# Tuning a nanobody against a DUF86 domain-containing protein

The target was a DUF86 domain-containing protein, or possibly one domain of it. The site was a mostly helical surface with a patch of small and aliphatic side chains bordered by charged ones.

Target sequence: MSRHSDLVRLRHMLDHAREAVALVAGKDRTDLANTRLLQLGLVRLVEIIGEAAARVSKDERERCPTIPWDDVVGMRNKLIHGYDRVDLSILWDTVTDDLPRLIQELETILRDKPQA

Starting nanobody (VHH): EVQLVESGGGLVQPGGSLTLSCAASGFTPSAILMAWYRQAPGKKRELVAGILRSGILLYDDSVKGRFTISRDNAKNSVYLQMNSLRAEDTAVYYCARVYESDSGVIYPVWGQGTLVTVSS

In silico complex, binder last:
């Protein structure tokens, strides 16, 4: 797996995390509970982020130790109870707390091309 | 400053069609989300349809199969094609775009709204 493929996956994670935060801009927990469109869209974005993270190589993960890789890959599993029931409180916290932190880490990583 | 201007609202009979347009003007960076919301009398503003920068399309279940969101990036415009309109679709429709500032803050920009009335 090439470094170029890993960088594309990191940018994919960043872009979709930004999209998830954008979907809740100006919203609250009540909006999420009442809006199936938000629920489905956010779950899909969390899945995409985790799938991209799972495909980042071991070498690249070692270069990016500030990202909690197991937690990011496992985000969807924390959301789901039983037979695909979504925990909306965990979904809300993921999008409003965890994803903004992930965005900050990814922005730092992708902004820095090291100078000698 | 980005400014959003909706057009295309009006009075239409049940079963009819309308196309809403939203043009962005001013300095227009790439939006993370382009969306249509609606607000019926006595209700909260609700998301109807959205396009994420990635191209993912989102539709509320109540409009799926009847409404189509699309964009024309060259014209800096977003459209909502509304078919098979029902009385329950009566609302003020707002376009929205969500951006990221230079400091990393993610924020919405709203249009003024355009009224759609579905009535016999």
């Amino acid at each position: 797996m090439s470094r170029h493929s890993d960088l594309v996956r990191l940018r994919h994670m960043l872009d979709h995390a930004r999209e998830a935060v954008a979907l809740v801009a100006g919203k609250d927990r009540t909006d999420l509970a009442n809006t199936r469109l938000l629920q489905l869209g956010l779950v899909r974005l969390v899945e995409i982020i985790g799938e991209a993270a799972a495909r980042v190589s071991k070498d690249e993960r070692e270069r990016c130790p500030t990202i909690p890789w197991d937690d990011v890959v496992g985000m969807r599993n924390k959301l789901i109870h039983g037979y695909d029931r979504v925990d909306l409180s965990i979904l809300w916290d993921t999008v409003t707390d965890d994803l903004p932190r992930l965005i900050q880490e990814l922005e730092t990583i992708l902004r820095d091309k090291p100078q000698a | 400053e980005v400014q959003l201007v909706e057009s295309g609202g009006g009075l239409v009979q049940p079963g009819g069609s309308l196309t809403l347009s939203c043009a962005a003007s001013g300095f227009t960076p790439s939006a993370i989300l382009m969306a249509w919301y609606r607000q019926a009398p006595g209700k909260k503003r609700e998301l109807v349809a959205g396009i994420l920068r990635s191209g993912i399309l989102l539709y509320d279940d109540s409009v799926k199969g009847r409404f189509t969101i699309s964009r024309d990036n060259a014209k800096n415009s977003v459209y909502l094609q509304m078919n098979s309109l029902r009385a329950e679709d009566t609302a003020v429709y707002y376009c929205a775009r969500v951006y990221e500032s230079d400091s990393g803050v993610i924020y919405p920009v709203w249009g003024q709204g355009t009224l759609v009335t579905v009535s016999s």

Nothing here was measured in the lab: both structures and binding effects are computational predictions. Numbering runs sequentially along each chain and follows no antibody scheme.

In the starting model, binder I32, L33, V98 and I106 covered the target stretch from E19 to L23, while binder L47 and L58 rested on target L37. In CDR2, L52 lay against target E19 and L45, and S54 hydrogen-bonded to E19. Binder K44, D61 and E100 formed salt bridges with target D31, R36 and R18, respectively. Each mutation was made on the current lead, initially this design.

## Round 1: I56D

The predicted effect of I56D was much weaker binding. The CDR2 isoleucine had only grazed target H16, L45 and I48, yet with aspartate the nanobody could not be placed reliably. A charge beside these largely nonpolar residues probably cost more to desolvate than it returned. The starting design stayed the lead.

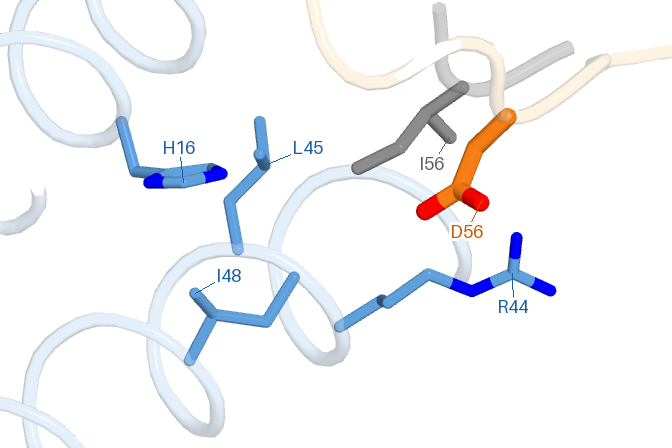
I56D beside target H16, R44, L45 and I48, with the old side chain gray, the new one orange and the target residues blue. In every panel, a dashed line is a polar contact in that particular model; the description keeps to bonds found in a majority of the models.

## Round 2: I106Y

Introducing I106Y into the binder sharply lowered its predicted affinity. This CDR3 isoleucine had sat on target V21 and A22, whereas the tyrosine variant had no dependable binding mode and was dropped. Either the ring's bulk or its polar hydroxyl could have been responsible, and this round alone could not separate them.

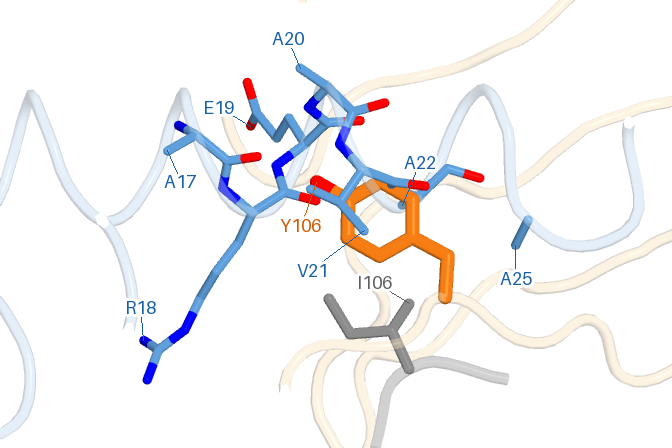
I106Y overlaid on the earlier pose, near target R18, V21, A22 and A25.

## Round 3: S54E

When S54E was modeled, the complex was strongly destabilized. The serine had touched target H16 and hydrogen-bonded to target E19 through both backbone and side chain. Glutamate left the placement uncertain, plausibly because it put a longer, negative side chain next to that carboxylate. The lead kept serine.

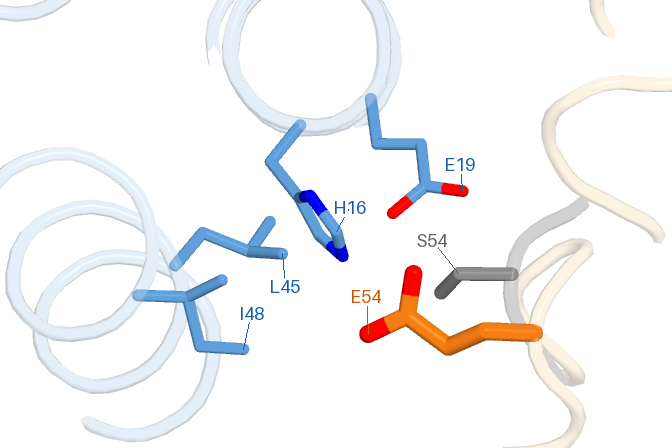
S54E with target H16, E19, L45 and I48.

## Round 4: L52F

The expected effect of L52F was much stronger binding, and this variant became the current lead. Phenylalanine kept leucine's contacts with target E19 and L45 and also reached target L23, so the broader ring probably filled the space among them better. The gain came even though the model lost the salt bridge from binder K44 to target D31 and the backbone hydrogen bond from binder R53 to target E19.

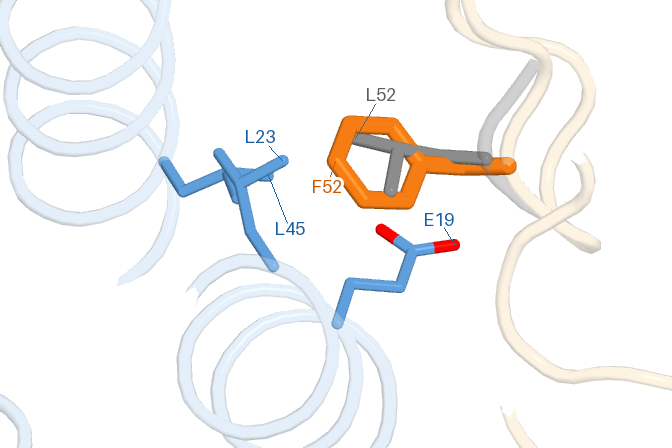
L52F among target E19, L23 and L45.

## Round 5: E100L

Putting E100L into the L52F lead greatly reduced its computed affinity, so it was discarded. The CDR3 glutamate had formed a salt bridge with target R18 while lying near the like charge of target E107. Leucine removed that possible repulsion and still leaned on R18, but could not pair with its charge. The salt bridge apparently mattered more.

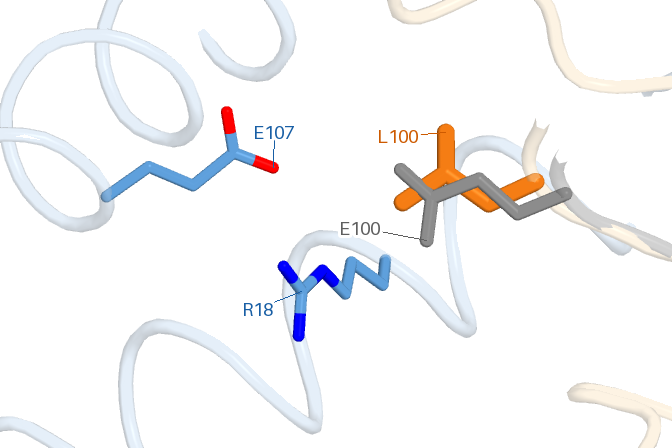
E100L with target R18 and E107.

## Round 6: V98W

Modeling V98W gave a far less stable complex. The CDR3 valine had rested directly on target A22, and no convincing arrangement emerged with tryptophan. A valine-to-alanine contact implies closely spaced backbones, which likely left no room for an indole. Valine was retained.

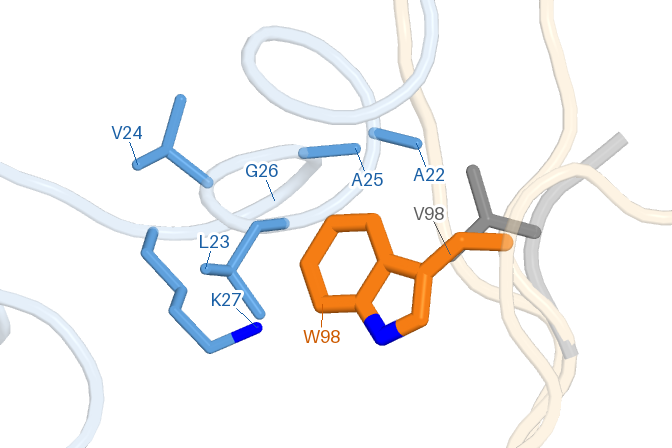
V98W superimposed on the earlier pose, alongside target A22 through K27.

## Round 7: S54K

S54K was predicted to make binding much weaker and was not kept. Lysine found a salt bridge with target D15, but the serine's hydrogen bonds to target E19 disappeared, and binder F52 lost contact with target L45. The new charge pair seemed a poor trade for the close fit of CDR2.

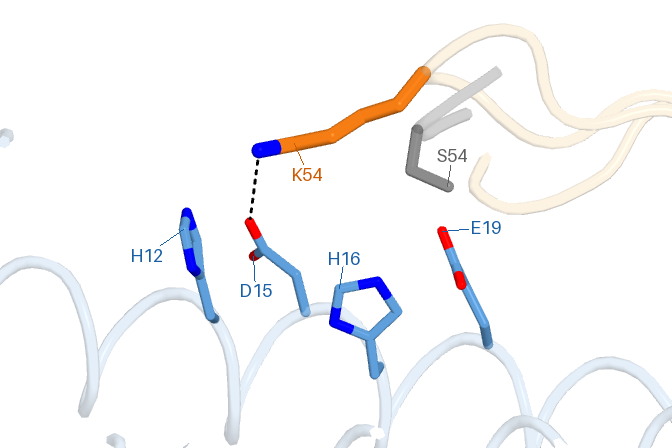
S54K near target H12, D15, H16 and E19.

## Round 8: F52H

Introducing F52H cut the modeled affinity severely. Phenylalanine had spanned target E19, L23 and L45, while the histidine variant could not be positioned with confidence. Histidine is aromatic but smaller and more polar, which suggests that this spot needed hydrophobic surface more than a ring as such. F52 stayed.

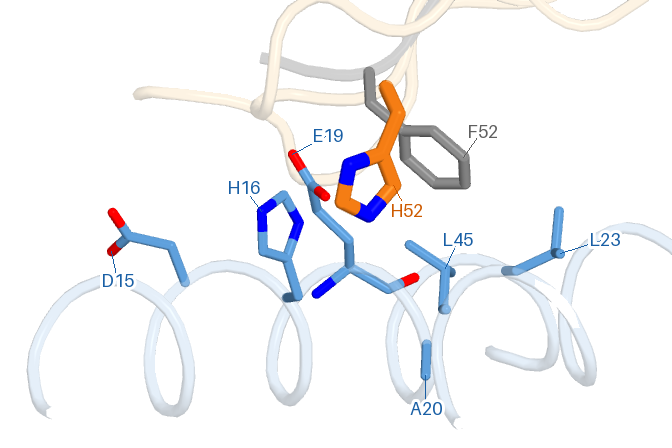
F52H laid over the earlier pose, with target E19, L23, L45 and their neighbors.

## Round 9: I56Q

When I56Q was modeled, the complex was destabilized, and the lead was unchanged. Isoleucine had brushed target H16, E19, R44, L45 and I48, but glutamine made no lasting contact. Binder K44 regained its salt bridge with target D31, yet binder F52 came off target L45 and binder S54 lost its backbone hydrogen bond to target E19. The isoleucine may therefore have helped seat its CDR2 neighbors.

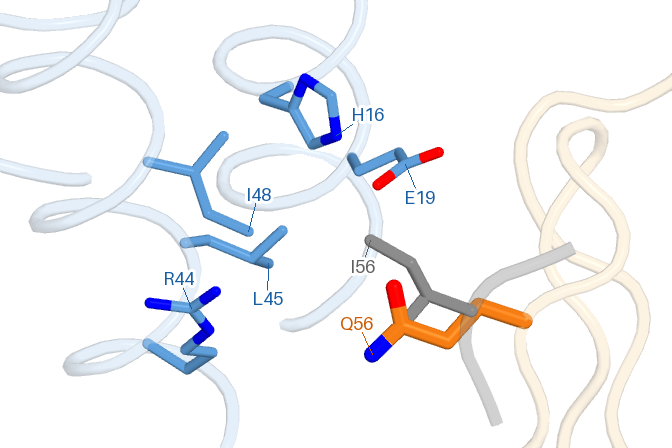
I56Q facing target H16, E19, R44, L45 and I48.

## Round 10: Y59D

With Y59D, predicted binding was neither clearly stronger nor weaker. Tyrosine and aspartate each just skimmed target L37, so this CDR2 position probably lay too far toward the rim for its chemistry to count. The current lead kept Y59.

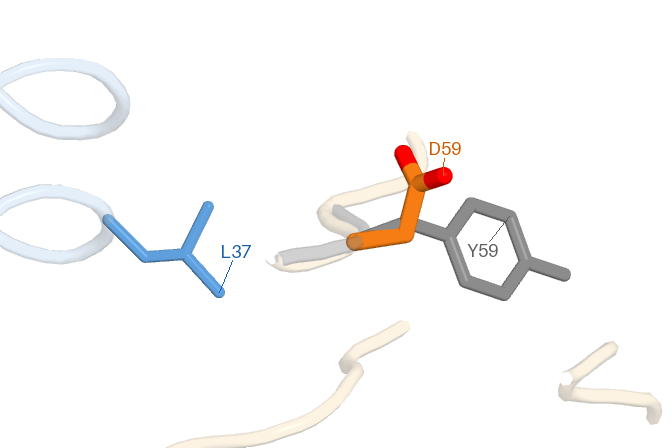
Y59D next to target L37.

## Round 11: L33Q

Introducing L33Q lowered the expected affinity by a wide margin. In the current lead, this CDR1 leucine lay against target A22 and L23. Glutamine gave no trustworthy complex and was rejected. Its size is similar, so the likelier problem was a polar amide facing side chains that offered it no hydrogen bond.

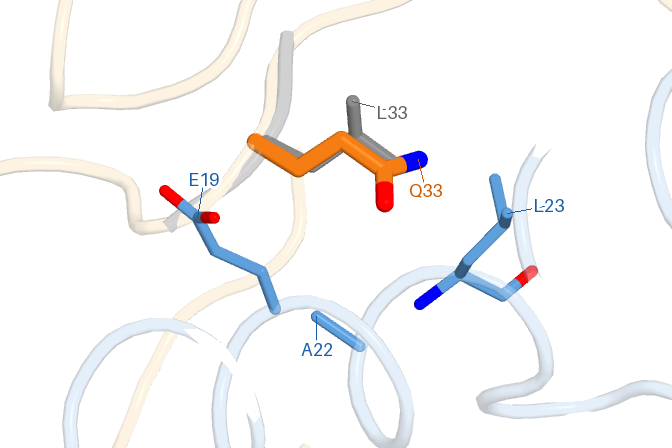
L33Q placed on the earlier pose, beside target E19, A22 and L23.

## Round 12: P108Y

With P108Y, the modeled complex became much less stable. The CDR3 proline had nestled against target A25, and the tyrosine variant found no well-defined position. Added bulk, loss of proline's backbone restraint, or both could explain this. Proline remained.

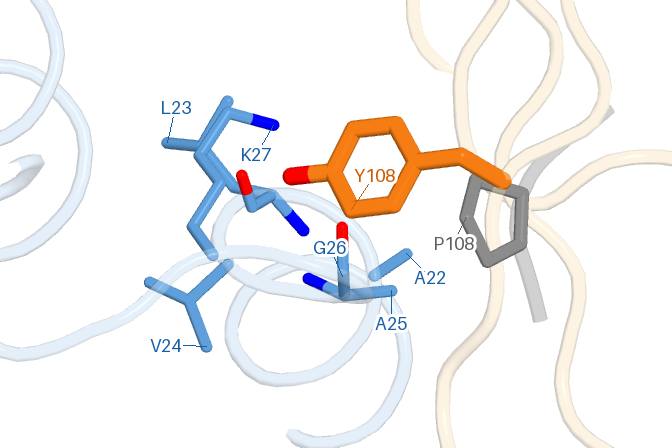
P108Y overlaid on the earlier pose, along target A22 through K27.

## Round 13: P108E

The computed effect of P108E was much weaker binding, so it too was dropped. Instead of meeting target A25, glutamate contacted target T35 and L37 and hydrogen-bonded to the backbone of target R36 and L37. Meanwhile, binder I106 left target V21 and A22. The new contacts apparently came with a shifted binding mode that gave up CDR3's hydrophobic footing.

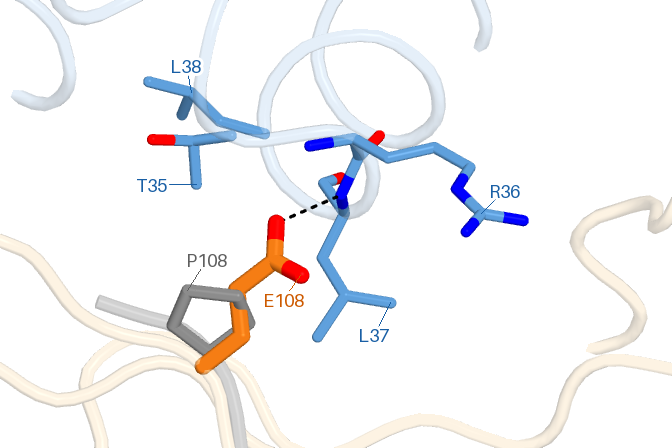
P108E with the old binder laid onto the new pose, near target T35, R36, L37 and L38.

## Round 14: S54R

Introducing S54R into the binder caused a large drop in predicted affinity. Arginine lay against target D15 and formed a salt bridge with target E19, replacing the serine's hydrogen bonds. A hydrogen bond from binder framework residue Y37 to target K27 was also lost. Even a complementary charge seemed unable to stand in for serine's close approach, and the lead held.

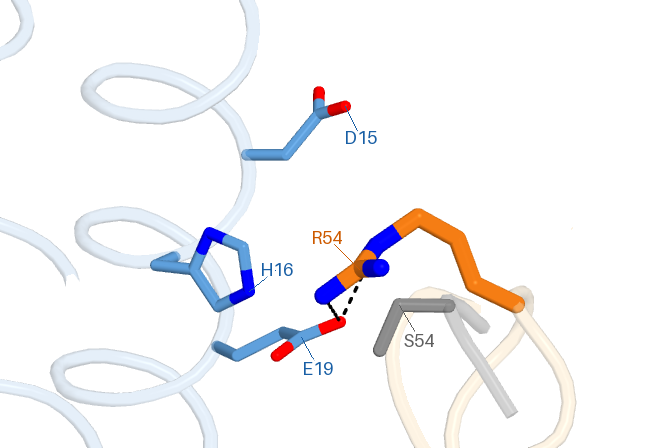
S54R with target D15, H16 and E19.

## Round 15: I106F

When I106F was modeled, the complex was stabilized, making L52F+I106F the current lead. Phenylalanine preserved the contacts with target V21 and A22 and extended to target R18 and I103. A ring could evidently fit, which points to the hydroxyl as tyrosine's problem in round 2. That inference is tentative, because tyrosine was tried before L52F was present.

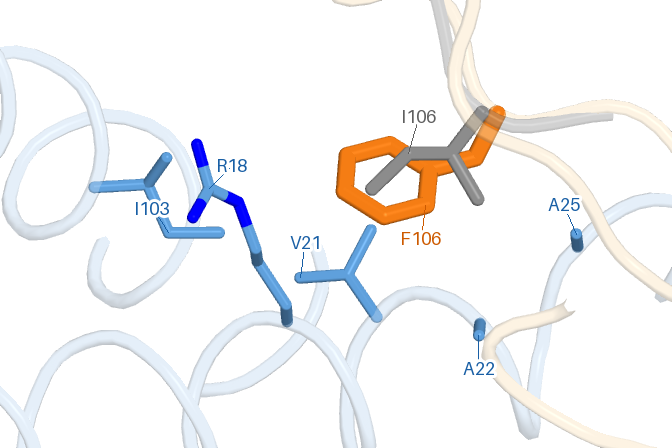
I106F among target R18, V21, A22, A25 and I103.

## Round 16: I56L

I56L was expected to leave binding about as strong as before. Leucine settled against target L45, which isoleucine had only brushed, while binder F106 lost touch with target I103. These changes may have offset each other. Leucine was not adopted, but next to aspartate and glutamine, its result suggested a preference for nonpolar side chains here.

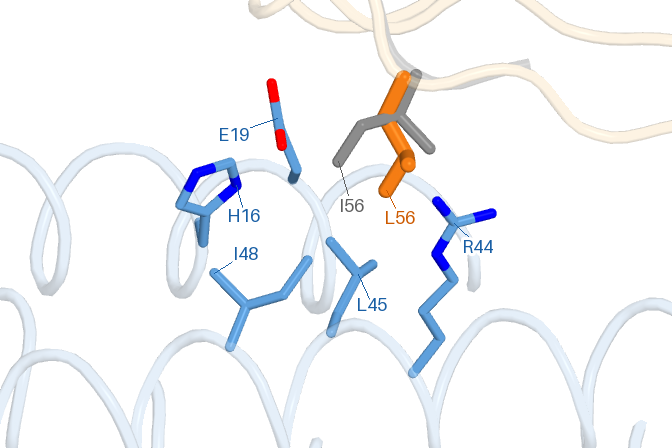
I56L near target H16, E19, R44, L45 and I48.

## Round 17: Y59E

Introducing Y59E kept the predicted affinity roughly level. Glutamate, like tyrosine, made only glancing contact with target L37, echoing round 10. Binder F106 again lost target I103 with no clear penalty, so that contact alone may have contributed little. The lead did not change.

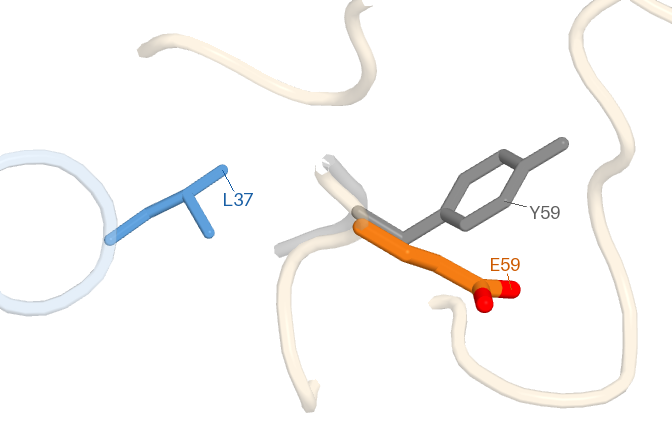
Y59E beside target L37.

## Round 18: S54L

When S54L was modeled, the complex was heavily destabilized, and serine stayed. Leucine pressed against target D15 and E19 without the serine's hydrogen bonds, and binder F106 no longer reached target I103. Acidic, basic and nonpolar replacements had now all fared poorly, plausibly because each was larger than serine and lacked its hydroxyl.

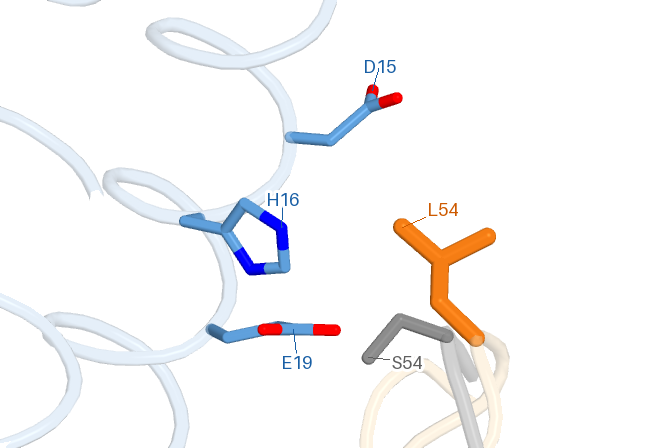
S54L with target D15, H16 and E19.

## The final design and what the target favors

The best design overall was L52F+I106F, predicted to bind much more strongly than the starting nanobody, with a confidently modeled interface.

Final sequence: EVQLVESGGGLVQPGGSLTLSCAASGFTPSAILMAWYRQAPGKKRELVAGIFRSGILLYDDSVKGRFTISRDNAKNSVYLQMNSLRAEDTAVYYCARVYESDSGVFYPVWGQGTLVTVSS

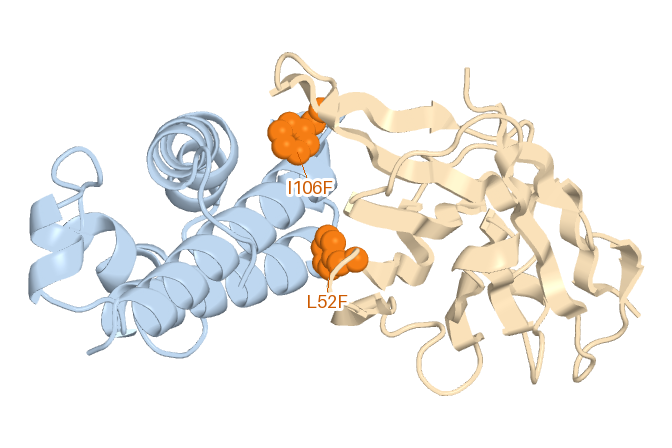
The whole final complex, with the target pale blue, the binder pale orange and the L52F and I106F side chains as orange spheres.

The predictions favored hydrophobic coverage of target V21, A22, L23 and L45. Phenylalanine suited binder positions 52 and 106, whereas the more polar histidine at 52 and tyrosine at 106 did not. Binder I32, L33, V98 and P108 completed this surface, with binder L47 and L58 covering target L37. The models preferred a nonpolar residue at binder position 33, compact valine at 98, proline at 108, and isoleucine or leucine at 56.

Among polar contacts, they favored a small serine at binder position 54 to hydrogen-bond with target E19, and glutamate at 100 to pair with target R18. Binder Y37 and K44 also engaged target K27 and D31 in the final model, though neither was mutated. Binder position 59 accepted acidic residues without benefit.

On these predictions, the things to avoid are polar groups on the hydrophobic patch, bulky rings opposite target A22 and A25 at binder positions 98 and 108, and long side chains at 54, even those that offer a new salt bridge.